Client: This site is mostly a greasy helical surface, but acidic side chains are set into it, and a pair of glycines leaves part of it almost bare. How can one small binder satisfy all of that? The target is a DUF4864 domain-containing protein from Hwanghaeella grinnelliae, and the binder is a nanobody.

Target sequence: MRKRPRPGPFSVPVDEKGKVMTRIPAFSRLHAPTLTILILAACLAGLPRAGQAQTAEQQAAIVTVIESQLNAFRRNDGPGAYGFAAPNIRTIFPTAEVFMDMVRGGYGFLIDPAAVEFLDVRAKGGDLYQAVRVIDRDGKRRIAIYQMERQEDGTWKIAAVYITEDPDAAV

Starting nanobody: QVQLQESGGGLVQPGGSLRLSCAASGSISSLNMVGWYRQAPGKQREPVAISLNEDLTYYAEPVKGRFTISRDNAQNKVYLQMNSLKPEDTAVYYCWLFNFSSIKLSWGQGTQVTVSS

The predicted pose of the binder on its target:
Amino acid sequence: MRKRPRPGPFSVPVDEKGKVMTRIPAFSRLHAPTLTILILAACLAGLPRAGQAQTAEQQAAIVTVIESQLNAFRRNDGPGAYGFAAPNIRTIFPTAEVFMDMVRGGYGFLIDPAAVEFLDVRAKGGDLYQAVRVIDRDGKRRIAIYQMERQEDGTWKIAAVYITEDPDAAV
Amino acid sequence: QVQLQESGGGLVQPGGSLRLSCAASGSISSLNMVGWYRQAPGKQREPVAISLNEDLTYYAEPVKGRFTISRDNAQNKVYLQMNSLKPEDTAVYYCWLFNFSSIKLSWGQGTQVTVSS
Repeated sequence: MRKRPRPGPFSVPVDEKGKVMTRIPAFSRLHAPTLTILILAACLAGLPRAGQAQTAEQQAAIVTVIESQLNAFRRNDGPGAYGFAAPNIRTIFPTAEVFMDMVRGGYGFLIDPAAVEFLDVRAKGGDLYQAVRVIDRDGKRRIAIYQMERQEDGTWKIAAVYITEDPDAAV
Repeated sequence: QVQLQESGGGLVQPGGSLRLSCAASGSISSLNMVGWYRQAPGKQREPVAISLNEDLTYYAEPVKGRFTISRDNAQNKVYLQMNSLKPEDTAVYYCWLFNFSSIKLSWGQGTQVTVSS
């Protein structure tokens, strides 16, 4: 059994005040006394809950970004792939050439994988975390968790990729 | 878990030279990307030099031609030779290592470089 995911090279030292502690929404307060019946009816109708605040449009947008970067890897398009990296990544890997050397060295399984499957997505602290199952050409299965950061212009960039073993993989 | 420890910082006059050394607690090989970053007072940490996997080296523009990164895999060390130092080079210098196999980024504790008359 593998340990929980570890931060990848996309992670940078952060201000502990700014990114972790203040972003937990209180949307789970669905039990206000005056609205209990209406809240229960909304839950029975299958509406998205406050703790799952991403929209279908946002999820489609981040899937498109991730797919576009994977396609850029397949085409050996370093500058294109680098264009999807968030500012924190660009600070650590200051050029497309440095970035692609990191990808080839540590994330080679993202370059032309045999299969990619988009799994659950979760919202946390203003970011979206998209789980992706990746199967490489040798059949090895991994879970890549993409931390997606929304930019000032409303577009999404990849701020981190956390790798762990696929819990459903045969061992 | 690779631990990194820098040494070789200090006070130097403008035009002088320093050689920073970074000792790694584990093996350094072609399966590692290594580099040096710096942080001046009131500034964000910035890359200085990065040794790429294919014998290519990144140097930040202000240090090109003056700084040279190298490594000694047999001794598990990374070096930064800093020549023609300027007051603008005053910063804390951090050794940095990315391990391709574990997908892990390690930082050293930093060593102060001060370029002053």

Consultant: It needs nonpolar side chains for the greasy patches and polar or basic ones where the acids lie. Residues are numbered sequentially along each chain. Structures and outcomes here are both computed; nobody has measured binding. In the starting model, binder Met33, Leu52 and Tyr58 cover target Val98 and its neighbours, while Tyr37 hydrogen-bonds to the backbone of target Ile92. From CDR3, Trp96 lies on target Ile92 and Phe93, Phe100 on Gly105 and Gly106, and Ile103 on Tyr107 and Ile163.

Client: Start with Phe100 in CDR3. What does p.Phe100Gly do?

Consultant: Computed binding goes down sharply. Phe100 covers target Gly105 and Gly106, and with glycine the model no longer settles on a dependable pose. Glycine has no side chain to cover that surface, which probably explains the loss. The starting design remains the current lead.

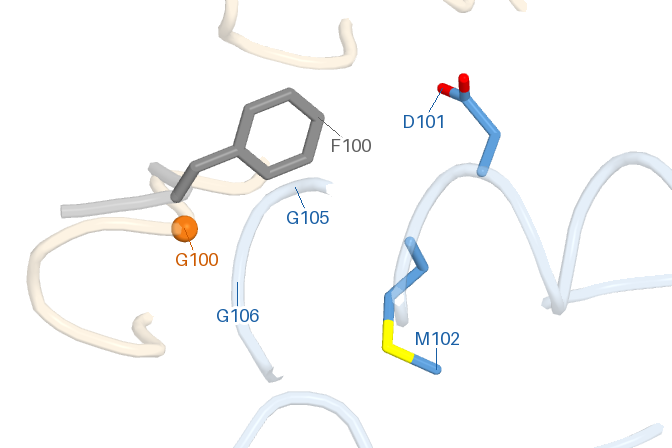
Close-up of p.Phe100Gly laid onto the earlier pose, with the old side chain gray, the new one orange and target Asp101, Met102, Gly105 and Gly106 blue. These views use one predicted model apiece and draw its polar contacts as dashes; the description keeps to bonds found in a majority of the models.

Client: And p.Tyr58Ala, in CDR2?

Consultant: Down it goes, by a large margin in the computed ranking. Tyr58 rests against target Pro94, Thr95 and Val98; the alanine variant has no reliable predicted pose. Alanine is likely too small to fill the space of an aromatic ring. The current lead is unchanged.

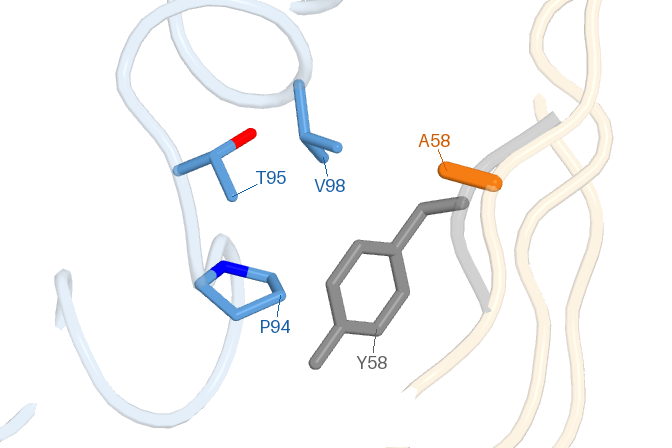
Close-up of p.Tyr58Ala laid onto the earlier pose, with target Pro94, Thr95 and Val98.

Client: Near the end of CDR3 sits Leu105. What about p.Leu105Gln?

Consultant: This variant also sends computed binding down steeply. Leu105 touches target Pro9, and the glutamine version leaves the placement unresolved. Swapping a nonpolar side chain for a polar one may cost that contact, but a single small contact hardly accounts for so large a drop. The starting design still leads.

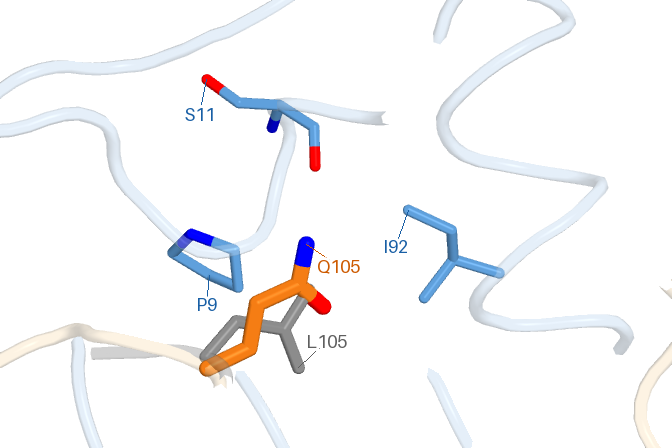
Close-up of p.Leu105Gln laid onto the earlier pose, with target Pro9, Ser11 and Ile92.

Client: Back to CDR2, this time with a ring kept in place: p.Tyr58His.

Consultant: Computed binding again goes down a long way. The tyrosine's contacts with target Pro94, Thr95 and Val98 are not dependably replaced, as no trustworthy pose emerges. Histidine's ring is smaller and more polar, so it is presumably a weaker partner for this largely nonpolar patch. The lead stays as it is.

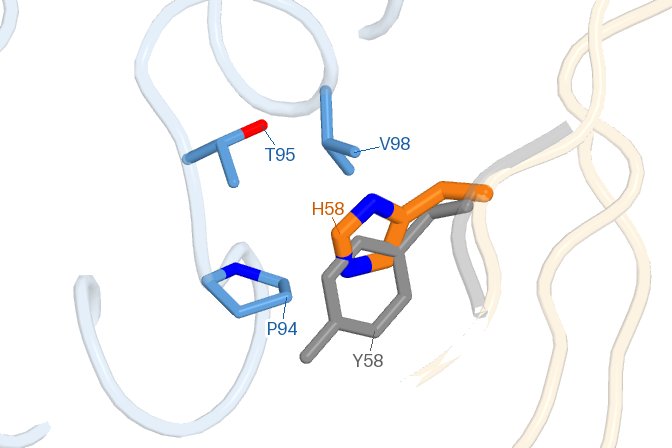
Close-up of p.Tyr58His laid onto the earlier pose, with target Pro94, Thr95 and Val98.

Client: At the glycine patch, what happens with p.Phe100Asp?

Consultant: A steep fall in computed binding. Phe100 lies over target Gly105 and Gly106, whereas the aspartate variant has no pose the model stands behind. A small charged group is likely a poor substitute for a large nonpolar ring, and target Asp101, also acidic, is nearby. The mutation is not carried forward.

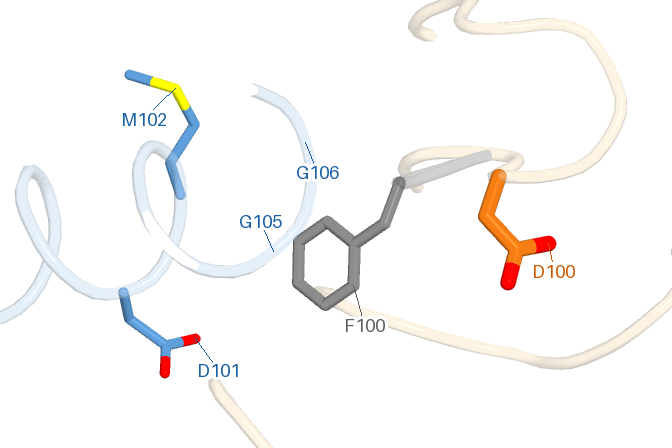
Close-up of p.Phe100Asp laid onto the earlier pose, with target Asp101, Met102, Gly105 and Gly106.

Client: Ile50 is in CDR2 as well. Does p.Ile50Trp change the picture?

Consultant: It does, and computed binding goes down greatly. Ile50 sits against target Pro94; with tryptophan, the predicted arrangement becomes unreliable. Tryptophan is also nonpolar, so its much greater bulk is the likelier problem. The starting design keeps its place.

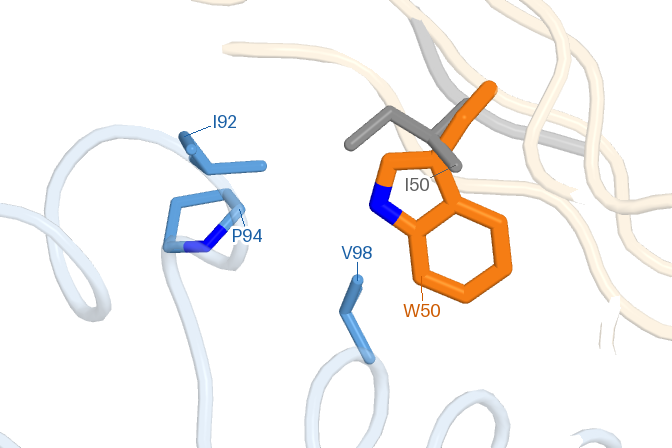
Close-up of p.Ile50Trp laid onto the earlier pose, with target Ile92, Pro94 and Val98.

Client: A few positions along CDR2 is Asn53. What about p.Asn53Ser?

Consultant: Computed binding goes up, and this variant becomes the current lead. The backbone at position 53 hydrogen-bonds to target Asp101 before and after, and the serine side chain adds a hydrogen bond to the same residue. That extra polar contact with an acid plausibly helps. Elsewhere, binder Leu105 gains contact with target Ile92, while Phe98 loses Pro9.

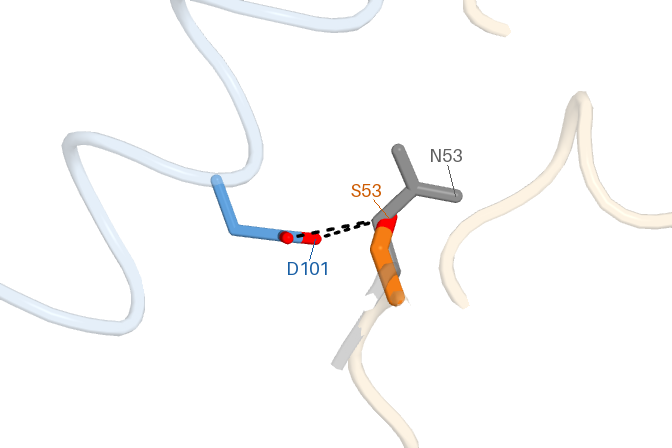
Close-up of p.Asn53Ser, with target Asp101.

Client: With Ser53 in place, turn to Trp96 in CDR3: p.Trp96Pro.

Consultant: Computed binding goes down, though less drastically than in the earlier failures. Trp96 lies on target Phe93, and proline makes no lasting contact. The binder shifts: Phe98 reaches Phe93, and Phe100 touches Met102 and forms a backbone hydrogen bond to Tyr107, but Met33 lets go of Val98, Asp101 and Met102. The loss of a large aromatic surface is probably not made good by those new contacts. The Ser53 design still leads.

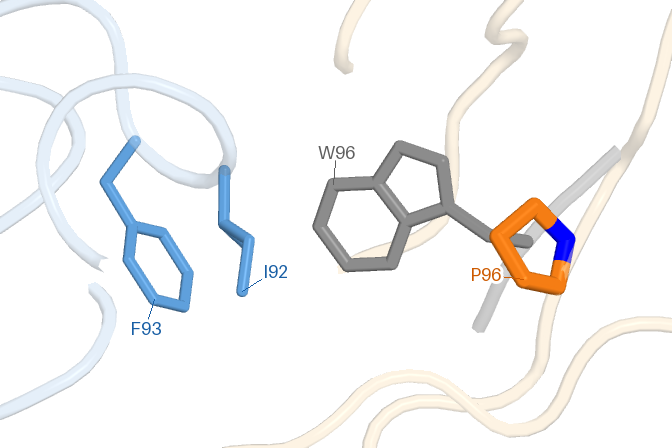
Close-up of p.Trp96Pro, with target Ile92 and Phe93.

Client: Phe100 once more, now as p.Phe100Tyr?

Consultant: Computed binding stays about level, so the current lead is kept. Tyrosine still covers target Gly105 and gains a hydrogen bond to Asp101, but it gives up Gly106. The pose also moves, and binder Ile103 loses Ile163. Keeping the aromatic ring likely preserves most of what phenylalanine offers, with the gain and the losses roughly offsetting.

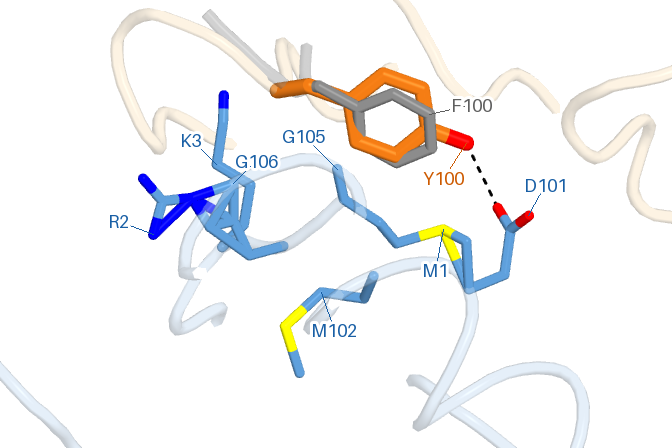
Close-up of p.Phe100Tyr, with target residues including Asp101, Met102, Gly105 and Gly106.

Client: Ser102 is in the same loop. What does p.Ser102Gly do?

Consultant: It takes computed binding down sharply. Ser102 has no lasting contact with the target, so contacts don't explain the result; the glycine variant simply lacks a dependable pose. Glycine is more flexible and may loosen the loop, but that is a guess. The lead does not change.

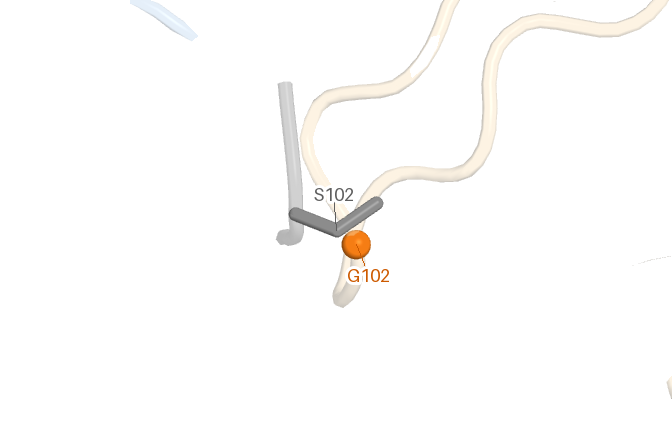
Close-up of p.Ser102Gly laid onto the earlier pose, with no target residue close enough to be drawn.

Client: Next door is Ile103. And p.Ile103Met?

Consultant: Computed binding drops heavily. Ile103 touches target Gly106, Tyr107 and Ile163; in a shifted pose, Met103 keeps no stable contact. Both side chains are nonpolar, so greasiness alone doesn't seem to be enough here, and isoleucine's shape may matter. The Ser53 design remains in front.

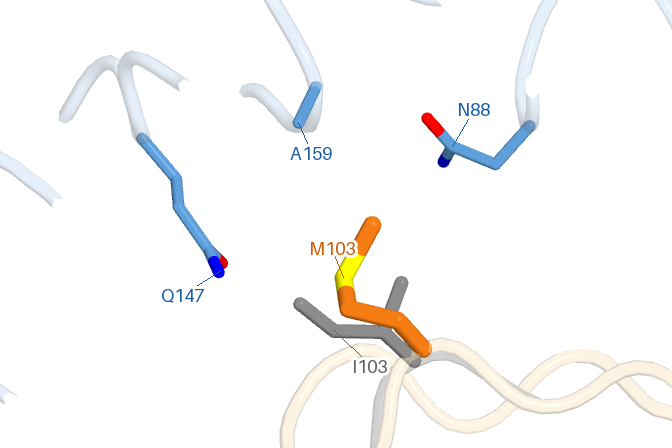
Close-up of p.Ile103Met, the old binder laid onto the new pose, with target Asn88, Gln147 and Ala159.

Client: Position 58 again, with a charge: p.Tyr58Glu.

Consultant: Down once more, and far down, in the computed ranking. Tyrosine's contacts with target Pro94, Thr95 and Val98 give way to an uncertain placement. Glutamate brings no ring, and its negative charge probably suits neither this patch nor nearby target Glu97. The lead is retained.

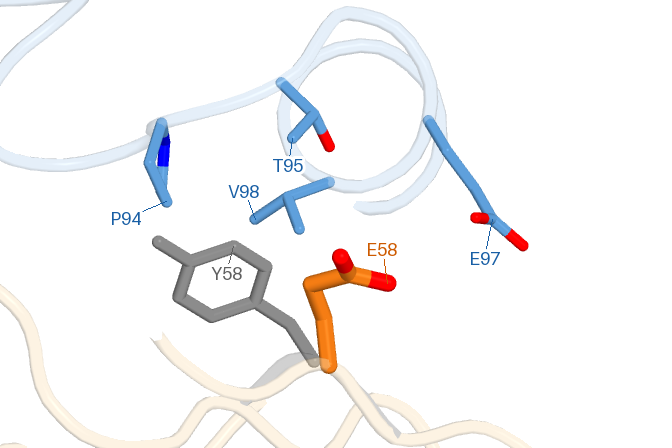
Close-up of p.Tyr58Glu laid onto the earlier pose, with target Pro94, Thr95, Glu97 and Val98.

Client: What of histidine at the glycine patch, p.Phe100His?

Consultant: Computed binding goes down by a wide margin. Phe100 leaves target Gly105 and Gly106, and the binder is placed differently: His100 now makes a backbone hydrogen bond to Gln147 and touches Ala160 and Tyr162. Histidine's smaller, more polar ring may be a poor match for the original patch. The current lead holds.

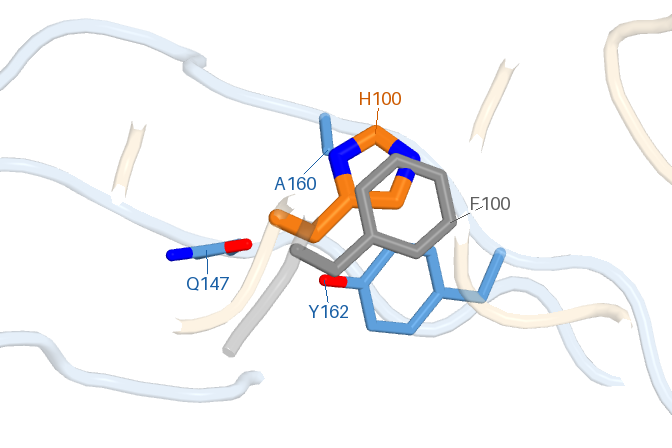
Close-up of p.Phe100His, the old binder laid onto the new pose, with target Gln147, Ala160 and Tyr162.

Client: Leu56 is in CDR2, near the acids. What does p.Leu56Arg do?

Consultant: Computed binding goes up, and the lead now carries Ser53 and Arg56. Leu56 makes only marginal contact with target Glu97, whereas Arg56 forms salt bridges with Glu97 and Asp101 in a shifted pose. Opposite charges are the likely benefit, and they appear to outweigh the nearby like charge of target Arg104.

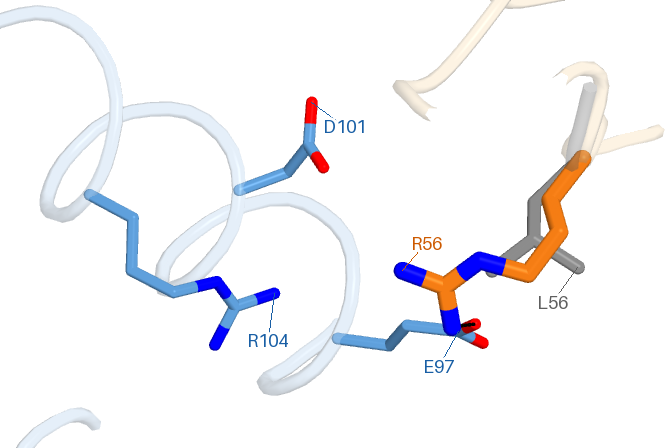
Close-up of p.Leu56Arg, the old binder laid onto the new pose, with target Glu97, Asp101 and Arg104.

Client: Now p.Leu105Gln again, on this newer background?

Consultant: This time computed binding goes up, and the mutation joins Ser53 and Arg56 in the lead. The contacts don't explain why: Leu105 rests on target Ile92, Gln105 only grazes it, and Met33 loses Val98 as the pose shifts. The same change fails on the starting design, so its effect seems to depend on background, but no variant shows whether Ser53, Arg56 or both make the difference.

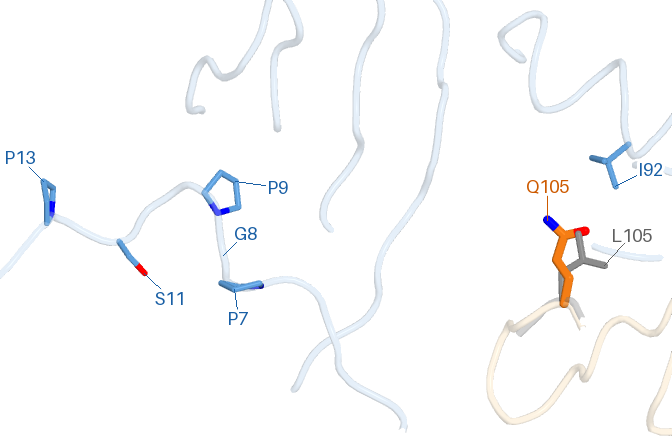
Close-up of p.Leu105Gln, with target Pro7, Gly8, Pro9, Ser11, Pro13 and Ile92.

Client: And p.Phe100Tyr on top of those three mutations?

Consultant: No real movement in computed binding, so Phe100 stays. Tyr100 hydrogen-bonds to target Asp101 and touches Asp101, Met102 and Gly105, but again loses Gly106. Met33 regains Val98, and Ile103 gains Gly106. The added contacts bring no predicted advantage, which suggests that either aromatic side chain is adequate here.

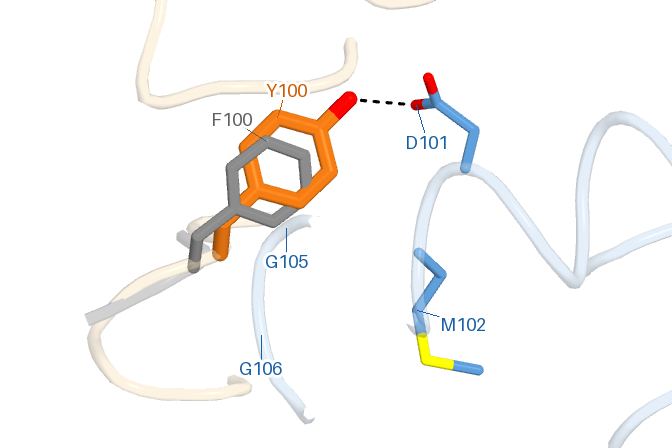
Close-up of p.Phe100Tyr, with target Asp101, Met102, Gly105 and Gly106.

Client: So which design finishes as the best?

Consultant: The one carrying p.Asn53Ser/p.Leu56Arg/p.Leu105Gln. Its computed binding is far above that of the starting design, and its predicted interface is confident.

Final design: QVQLQESGGGLVQPGGSLRLSCAASGSISSLNMVGWYRQAPGKQREPVAISLSEDRTYYAEPVKGRFTISRDNAQNKVYLQMNSLKPEDTAVYYCWLFNFSSIKQSWGQGTQVTVSS

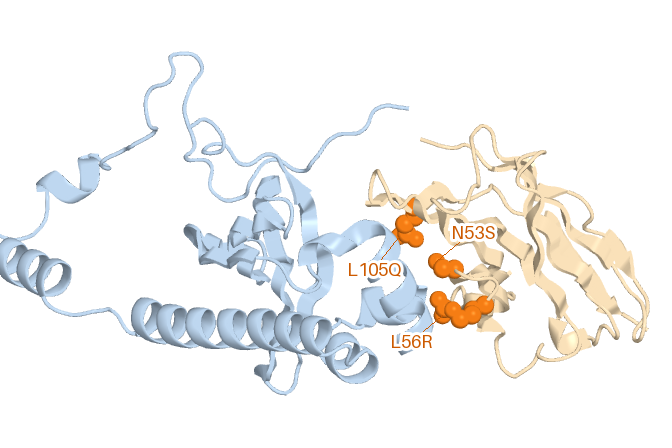
The whole final complex, with the target pale blue, the binder pale orange and the side chains that differ from the start shown as orange spheres.

Client: What, then, does this target want from a binder?

Consultant: The predictions favor an aromatic anchor at each end of the site. Position 58 should stay tyrosine, against target Pro94, Thr95 and Val98; alanine, histidine and glutamate all fail there. Position 100 needs a large aromatic, phenylalanine or tyrosine, over the glycines; glycine, aspartate and histidine do badly. Trp96 is preferred to proline beside target Phe93.

Between these anchors, the acids call for polar and basic partners: serine at 53 for target Asp101, and arginine at 56 for Glu97 and Asp101. Ile50 and Ile103 look sensitive to shape, so avoid tryptophan at the first and methionine at the second. Leave Ser102 alone, though the reason is unclear. Treat glutamine at 105 as favorable only alongside Ser53 and Arg56. Met33, Tyr37 and Leu52 also contact the target in the final model, but no mutation tests them, so their importance remains an inference.